The target is elongation factor 1-beta from Halapricum.

Target sequence: MAVSASTVDVTVTVTLWVPLDASGDLTSGVEAVLADGSDIAEPNVYDIDSVTPRATDIQVTAVVGLAVTVAAEGDGATEAREQVADTFGVMSVDRVRLE

Starting binder: SKDALFLAEAEILLEGLKAAAEAQKGDDHARIRQQINYTIQAAMVFMRKNGMDPNEGKEARLLDFLKNLADEASGLTWKEAAEKFEKFYEELRN

Predicted complex (target, then binder):
Amino acid sequence: MAVSASTVDVTVTVTLWVPLDASGDLTSGVEAVLADGSDIAEPNVYDIDSVTPRATDIQVTAVVGLAVTVAAEGDGATEAREQVADTFGVMSVDRVRLE
Amino acid sequence: SKDALFLAEAEILLEGLKAAAEAQKGDDHARIRQQINYTIQAAMVFMRKNGMDPNEGKEARLLDFLKNLADEASGLTWKEAAEKFEKFYEELRN
């Protein structure tokens, strides 16, 4: 129950896999993966640190700005990390910084 | 050395294309172009993060090759794309 919820802006360093599609735009692919996360909004890729193309997906480590909805009374960074880490396609979250 | 590091990365990129060629059941040209475009992006990221100039030497040759390969993708099978890159890689090593 999110009777008292707030939005925190965070910058995360995240490693995730991007499904192949026809666009070829890796930035849009990273943003799309994160946008499917619960309570995650407005993904904006600031930098891509590594890219490893694979047989059926692309493994990417990226620095991404996000707006995450968290409990107003909670530890925002910890909750944001958990929401990002629980997003389908995210392999790991290396760093979270509240903005 | 940076030359050895660069060639190791080029080999990883080649193996990625070969793996994609083995995994795909048909020759969807949009997907072939997509893989090559991701390969270009991977090469560009790698060069930037390792202080390599994409406009010089082997680095420029790799990027020019990949850009031309992407432009040709509508006329290539997966196998042909992988074979072209493998041939280029062998010449790049020399």
């Amino acid at each position: 129950m999110a009777v008292s919820a707030s939005t925190v802006d965070v910058t995360v360093t995240v490693t995730l896999w991007v499904p192949l599609d026809a666009s070829g735009d890796l930035t849009s692919g990273v943003e799309a993966v994160l946008a499917d996360g619960s309570d995650i909004a407005e993904p904006n890729v600031y930098d891509i640190d590594s890219v490893t193309p694979r047989a059926t997906d692309i493994q990417v480590t990226a620095v991404v700005g996000l707006a995450v909805t968290v409990a107003a009374e909670g530890d925002g960074a910890t909750e944001a990390r958990e929401q990002v880490a629980d997003t389908f396609g995210v392999m790991s979250v290396d760093r979270v910084r509240l903005e | 050395s940076k030359d050895a590091l660069f060639l190791a990365e080029a080999e990883i990129l080649l193996e990625g294309l070969k793996a994609a060629a083995e995994a795909q059941k048909g020759d969807d040209h949009a997907r072939i172009r997509q893989q090559i475009n991701y390969t270009i992006q991977a090469a560009m990221v790698f060069m930037r993060k390792n202080g390599m100039d994409p406009n010089e030497g082997k680095e420029a040759r790799l990027l020019d090759f990949l850009k031309n390969l992407a432009d040709e993708a509508s006329g290539l099978t997966w196998k042909e794309a992988a074979e072209k890159f493998e041939k280029f890689y062998e010449e790049l090593r020399n």

All structures and binding effects described here are computed estimates that only experiments could confirm.

## Trial 1: R31I

What happens when R31I replaces a long, charged side chain on binder helix 2 with a branched hydrophobic one?

Result: The modelled interface improves. Arg31 only grazes the target's loop residues Leu20 and Asp21, whereas Ile31 rests against both. A compact nonpolar group probably makes a better neighbour for the leucine. This design replaces the starting binder as the reference for comparison.

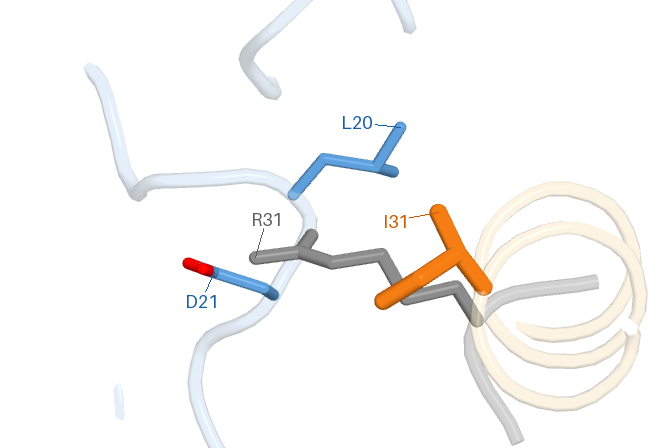
R31I beside target Leu20 and Asp21, with the old side chain in gray, the new one in orange and target residues in blue. Each close-up shows one of several predicted models, with close polar atoms joined by dashes; the text goes by what most predictions agree on, which may be fewer bonds.

## Trial 2: A42D

How does helix 2 respond when A42D turns a methyl group into an acidic side chain?

Result: The modelled interface deteriorates sharply. Ala42 sits against the target's Val51 and Pro53, while the Asp42 variant cannot be placed reliably on the target. Burying a charge against these nonpolar residues is likely to be costly. The reference keeps Ala42.

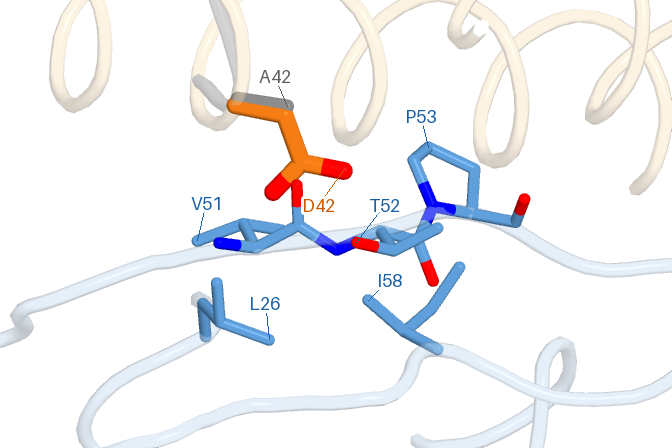
A42D laid onto the earlier design's pose, near target Val51, Thr52 and Pro53.

## Trial 3: K49G

What follows when K49G removes a side chain from helix 2?

Result: There is a large deterioration in the modelled interface. Lys49 forms salt bridges with Asp47 and Asp49 on a target strand, and Gly49 makes no lasting contact. The lost charge pairing is the likely cause, though glycine may also loosen the helix. Lys49 stays.

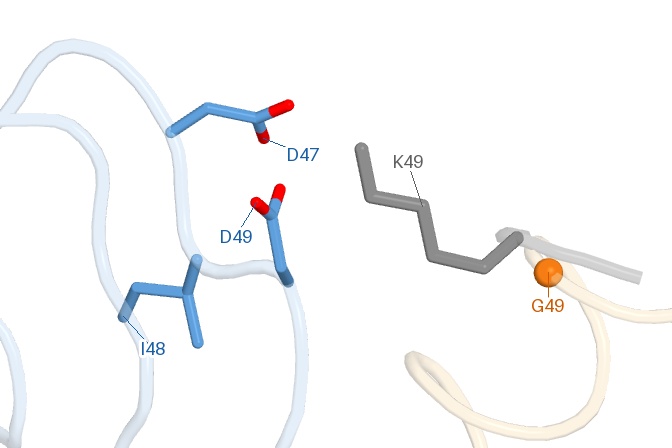
K49G opposite target Asp47, Ile48 and Asp49.

## Trial 4: Q34L

Q34L exchanges an amide on helix 2 for a hydrocarbon. Which does the target prefer?

Result: The modelled interface fares about the same. Gln34 hydrogen-bonds to the backbone of target Ala22 and Gly24, whereas Leu34 merely brushes that loop. New contacts from the binder's Tyr38 and Gln41 to target Gly24 may compensate. The substitution is not kept.

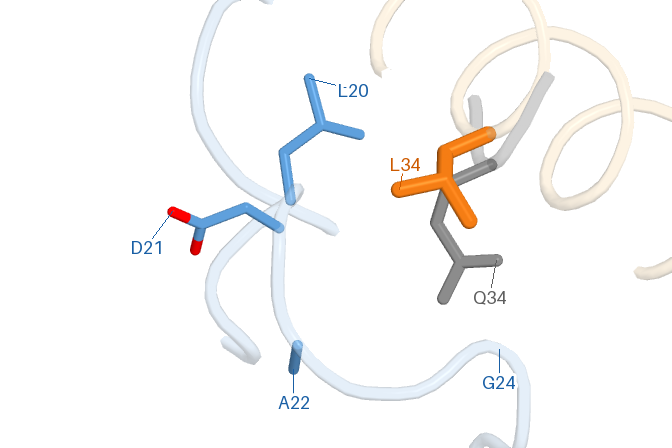
Q34L beside target Leu20, Asp21, Ala22 and Gly24.

## Trial 5: Q35Y

What does an aromatic ring do at the next position, through Q35Y?

Result: It improves the modelled interface. Gln35 contacts only Leu20 on the target. Tyr35 also reaches target Pro53, Arg54 and Ile58, and hydrogen-bonds to the Arg54 backbone. A broad ring with a polar tip seems well matched to this mix of nonpolar surface and available backbone. The binder's Tyr38 also gains a hydrogen bond to the backbone of target Ala22. Tyr35 joins the reference.

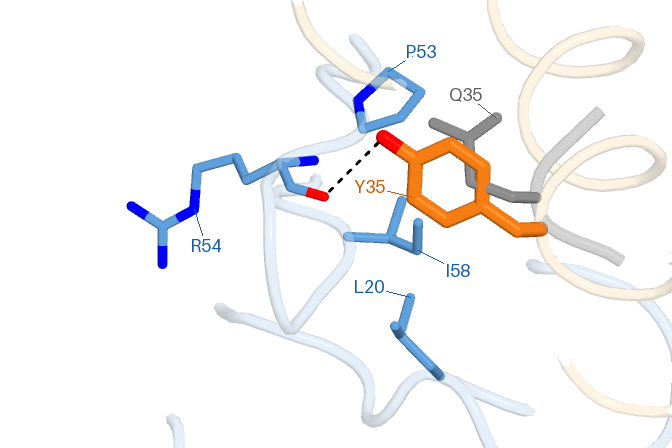
Q35Y among target Leu20, Pro53, Arg54 and Ile58.

## Trial 6: A20F

And what does a ring do on binder helix 1, through A20F?

Result: The modelled interface deteriorates greatly. Ala20 lies against target Ala55, and Phe20 extends to target Leu20 and Thr56 as well. However, the binder's Gln24, Tyr35 and Tyr38 all lose hydrogen bonds to the target backbone. The bulky ring appears to shift the surrounding fit, at a cost that the extra packing does not repay. Ala20 remains.

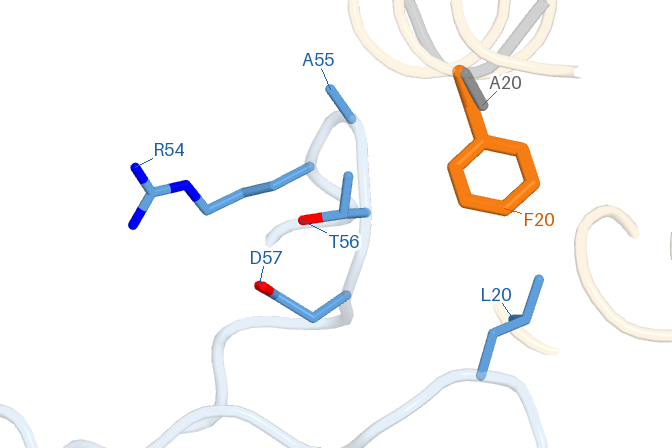
A20F near target Leu20, Ala55 and Thr56.

## Trial 7: Y35L

With Y35L, how does an aliphatic side chain compare with the aromatic one?

Result: A steep deterioration of the modelled interface follows. Leu35 retains contact with target Leu20 but gives up Pro53, Arg54 and Ile58, along with the backbone hydrogen bond. Glutamine is similarly limited here, suggesting that tyrosine's reach and hydroxyl matter more than hydrophobicity alone. The reference retains Tyr35.

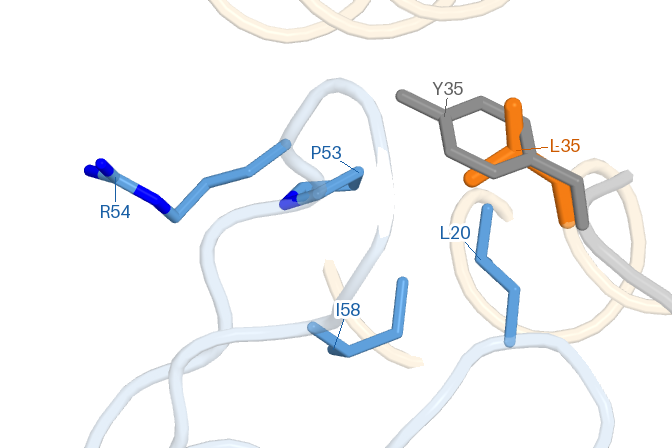
Y35L with target Leu20, Pro53, Arg54 and Ile58.

## Trial 8: Q41V

What comes of Q41V, which makes a helix 2 side chain shorter and nonpolar?

Result: The modelled interface holds roughly level. Gln41 lies along target Asp25 and Leu26 and hydrogen-bonds to the Leu26 backbone, while Val41 only skims target Leu26 and Val51. The contacts do not explain why this loss costs so little. Valine is not adopted.

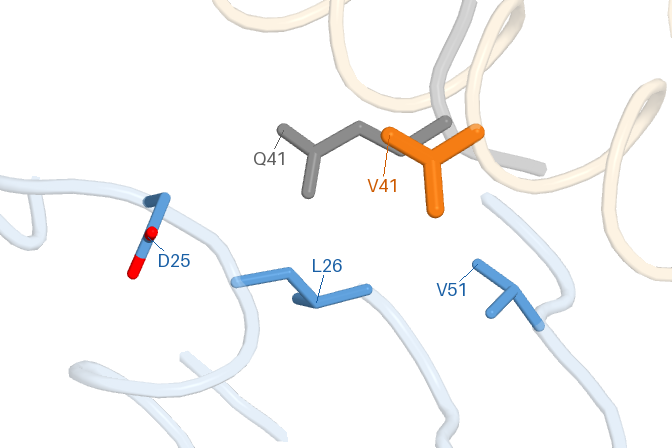
Q41V near target Asp25, Leu26 and Val51.

## Trial 9: E11K

Does reversing a charge on helix 1 with E11K make a difference?

Result: The modelled interface is essentially unchanged. Neither Glu11 nor Lys11 holds a contact with the target, which probably explains the indifference. Glu11 stays.

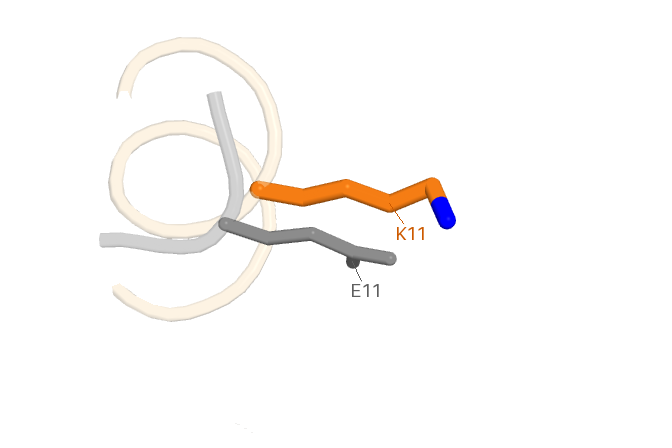
E11K, with no target residue close enough to draw.

## Trial 10: V45N

How does V45N fare, placing a small polar residue on helix 2?

Result: The modelled interface neither improves nor deteriorates appreciably. Both side chains contact target Ile48 and Val51, and Asn45 adds a hydrogen bond to the Ile48 backbone. That bond may just repay the cost of taking an amide out of water. Val45 is retained.

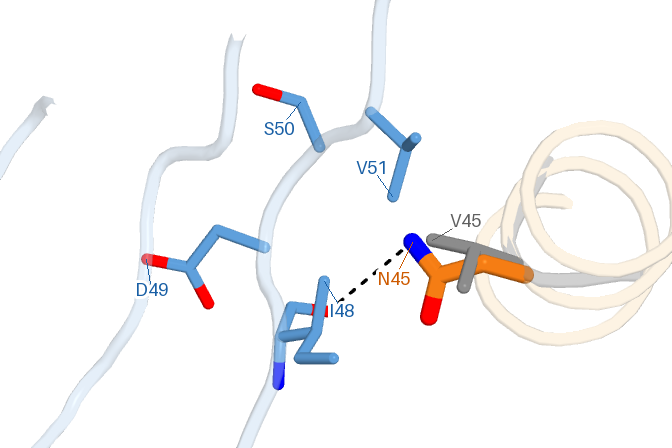
V45N beside target Ile48, Asp49, Ser50 and Val51.

## Trial 11: Y38F

What is the effect of Y38F, which removes a hydroxyl from helix 2?

Result: The modelled interface improves. Phe38 keeps the contacts with target Leu26 and Ile58 while giving up tyrosine's hydrogen bond to the backbone of target Ala22. The ring seems to be the useful part, and the hydroxyl may cost more to bury than its bond returns. Phe38 is carried forward.

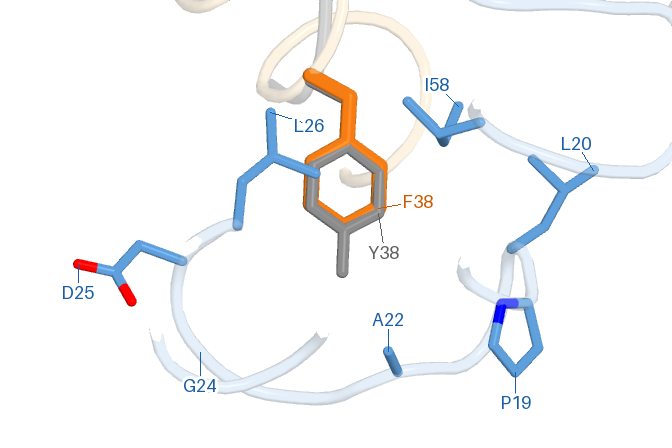
Y38F among target residues including Ala22, Leu26 and Ile58.

## Trial 12: A70L

What does A70L do by adding hydrophobic bulk to binder helix 3?

Result: It leaves the modelled interface much as it was. Neither alanine nor leucine engages the target from here, so the extra bulk presumably has nothing to offer it. The reference is unchanged.

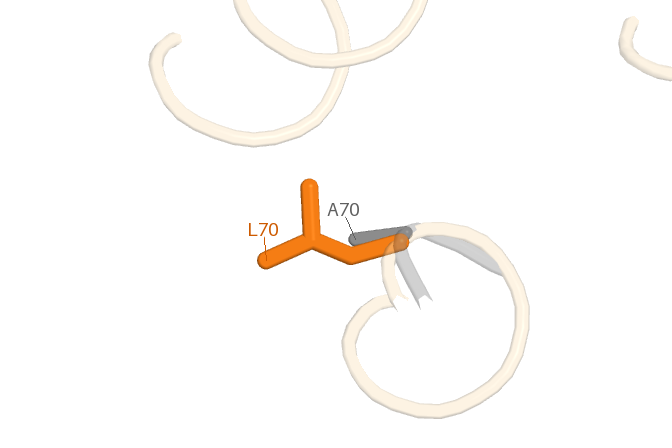
A70L, with no target residue near enough to be shown.

## Trial 13: Q41E

Q41E keeps nearly the same shape but adds a negative charge. What follows?

Result: An improvement appears in the modelled interface. Like glutamine, Glu41 contacts target Asp25 and Leu26 and hydrogen-bonds to the Leu26 backbone. Elsewhere, binder Ala23 now meets target Ala55, and binder Phe38 meets target Asp25. A carboxylate may accept the backbone hydrogen bond more strongly, despite the acidic neighbour, or the added packing may be responsible. Glu41 enters the reference.

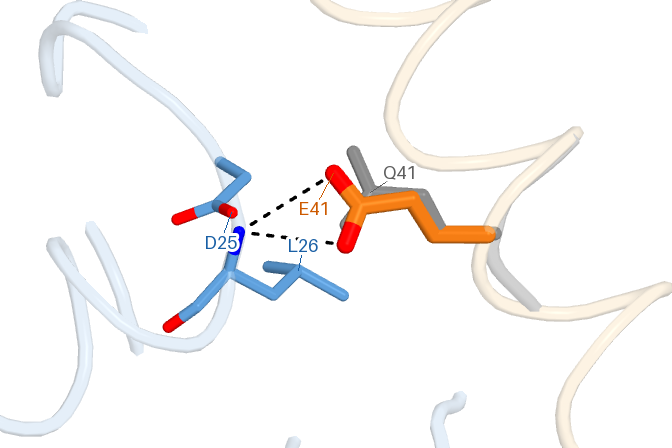
Q41E next to target Asp25 and Leu26.

## Trial 14: V45M

How does a longer, flexible hydrophobic side chain behave in V45M?

Result: The modelled interface deteriorates. Val45 touches both Ile48 and Val51 of the target, but Met45 keeps only Ile48, and the binder's Arg48 loses its hydrogen bond to that residue's backbone. Since asparagine is tolerated, compact size seems more important here than hydrophobicity. Val45 stays.

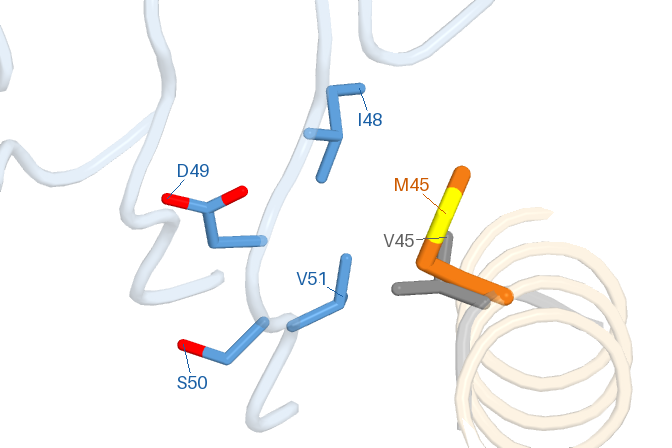
V45M alongside target Ile48, Asp49, Ser50 and Val51.

## Trial 15: A42L

What if position 42 grows but stays nonpolar, as in A42L?

Result: The modelled interface deteriorates severely. Leu42 contacts target Val51 and Pro53, just as alanine does, but binder Tyr35 loses its hydrogen bond to target Arg54 and binder Val45 parts from target Val51. Leucine probably wedges the surfaces apart. Together with the aspartate result, this suggests room for only a small side chain. Ala42 is kept.

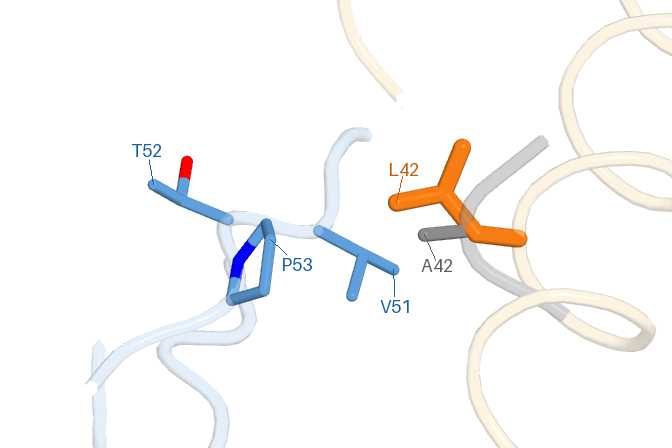
A42L against target Val51, Thr52 and Pro53.

## Trial 16: E41K

How does position 41 respond to the opposite charge, in E41K?

Result: The substitution makes the modelled interface deteriorate. Lys41 lacks glutamate's hydrogen bond to target Leu26 and makes only glancing contact with target Leu26, Ile48 and Val51. Binder Phe38 also loses touch with target Asp25. Lysine's side chain cannot accept a hydrogen bond, which may matter, although the neutral valine trial cautions against crediting that bond alone. Glu41 remains.

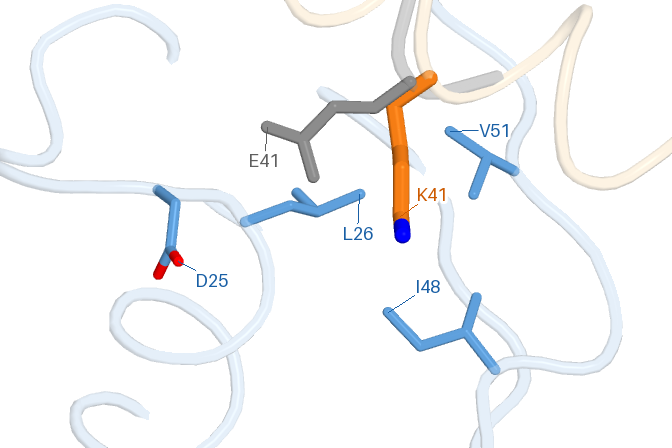
E41K near target Asp25, Leu26, Ile48 and Val51.

## Trial 17: E9V

What happens when E9V trades an acid on helix 1 for a small hydrophobic residue?

Result: Little changes in the modelled interface. Glu9 only just reaches target Val51, and Val9 has no persistent contact, so there is apparently little to lose or gain. The substitution is set aside.

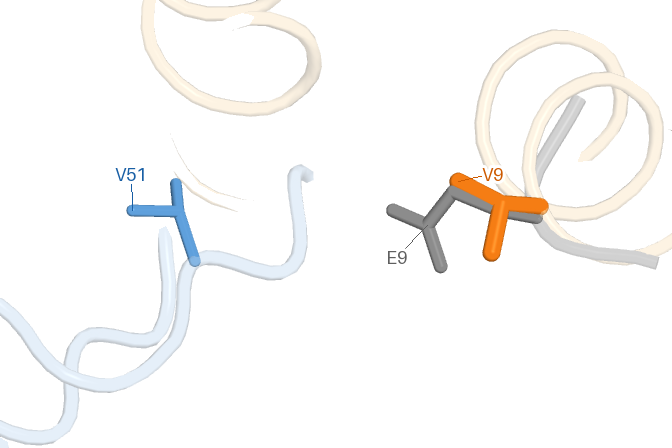
E9V near target Val51.

## What the predictions favor

The best design combines R31I, Q35Y, Y38F and Q41E, all on helix 2. Its interface is confidently predicted and, as modelled, greatly improved over the start.

Final binder: SKDALFLAEAEILLEGLKAAAEAQKGDDHAIIRQYINFTIEAAMVFMRKNGMDPNEGKEARLLDFLKNLADEASGLTWKEAAEKFEKFYEELRN

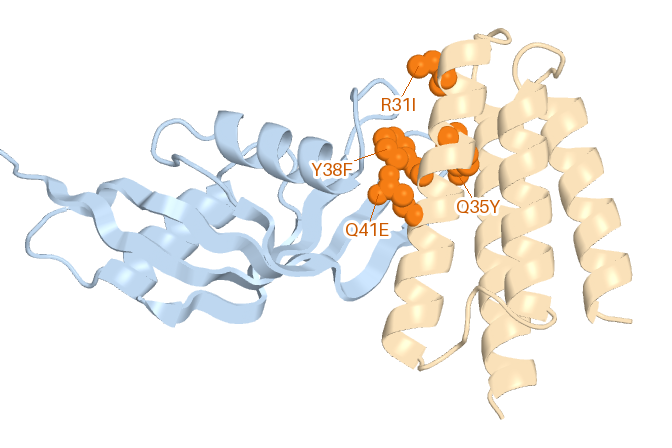
The final complex, with the target in pale blue, the binder in pale orange and side chains that differ from the start as orange spheres.

The predictions favor a binder whose helix 2 covers the target's Leu20, Leu26, Pro53 and Ile58. This calls for a branched hydrophobic residue at binder position 31, a tyrosine at 35 that also reaches the target backbone, and a plain aromatic ring at 38. Glutamate is the best of the residues tried at 41. Further along, the binder's Arg48 and Lys49 supply positive charge for the target's Asp47 and Asp49. Binder Gln24 and Gln34 add hydrogen bonds to the target backbone, though Gln34 appears replaceable.

Where the surfaces come close, the predictions favor small side chains: alanine at binder positions 20 and 42, and a compact residue such as valine or asparagine at 45. They argue against bulk at these sites, an acid at 42, lysine at 41, and removal of the binder's Tyr35 or Lys49. The substitutions tried at binder positions 9, 11 and 70, which have little or no contact with the target, offer no predicted gain.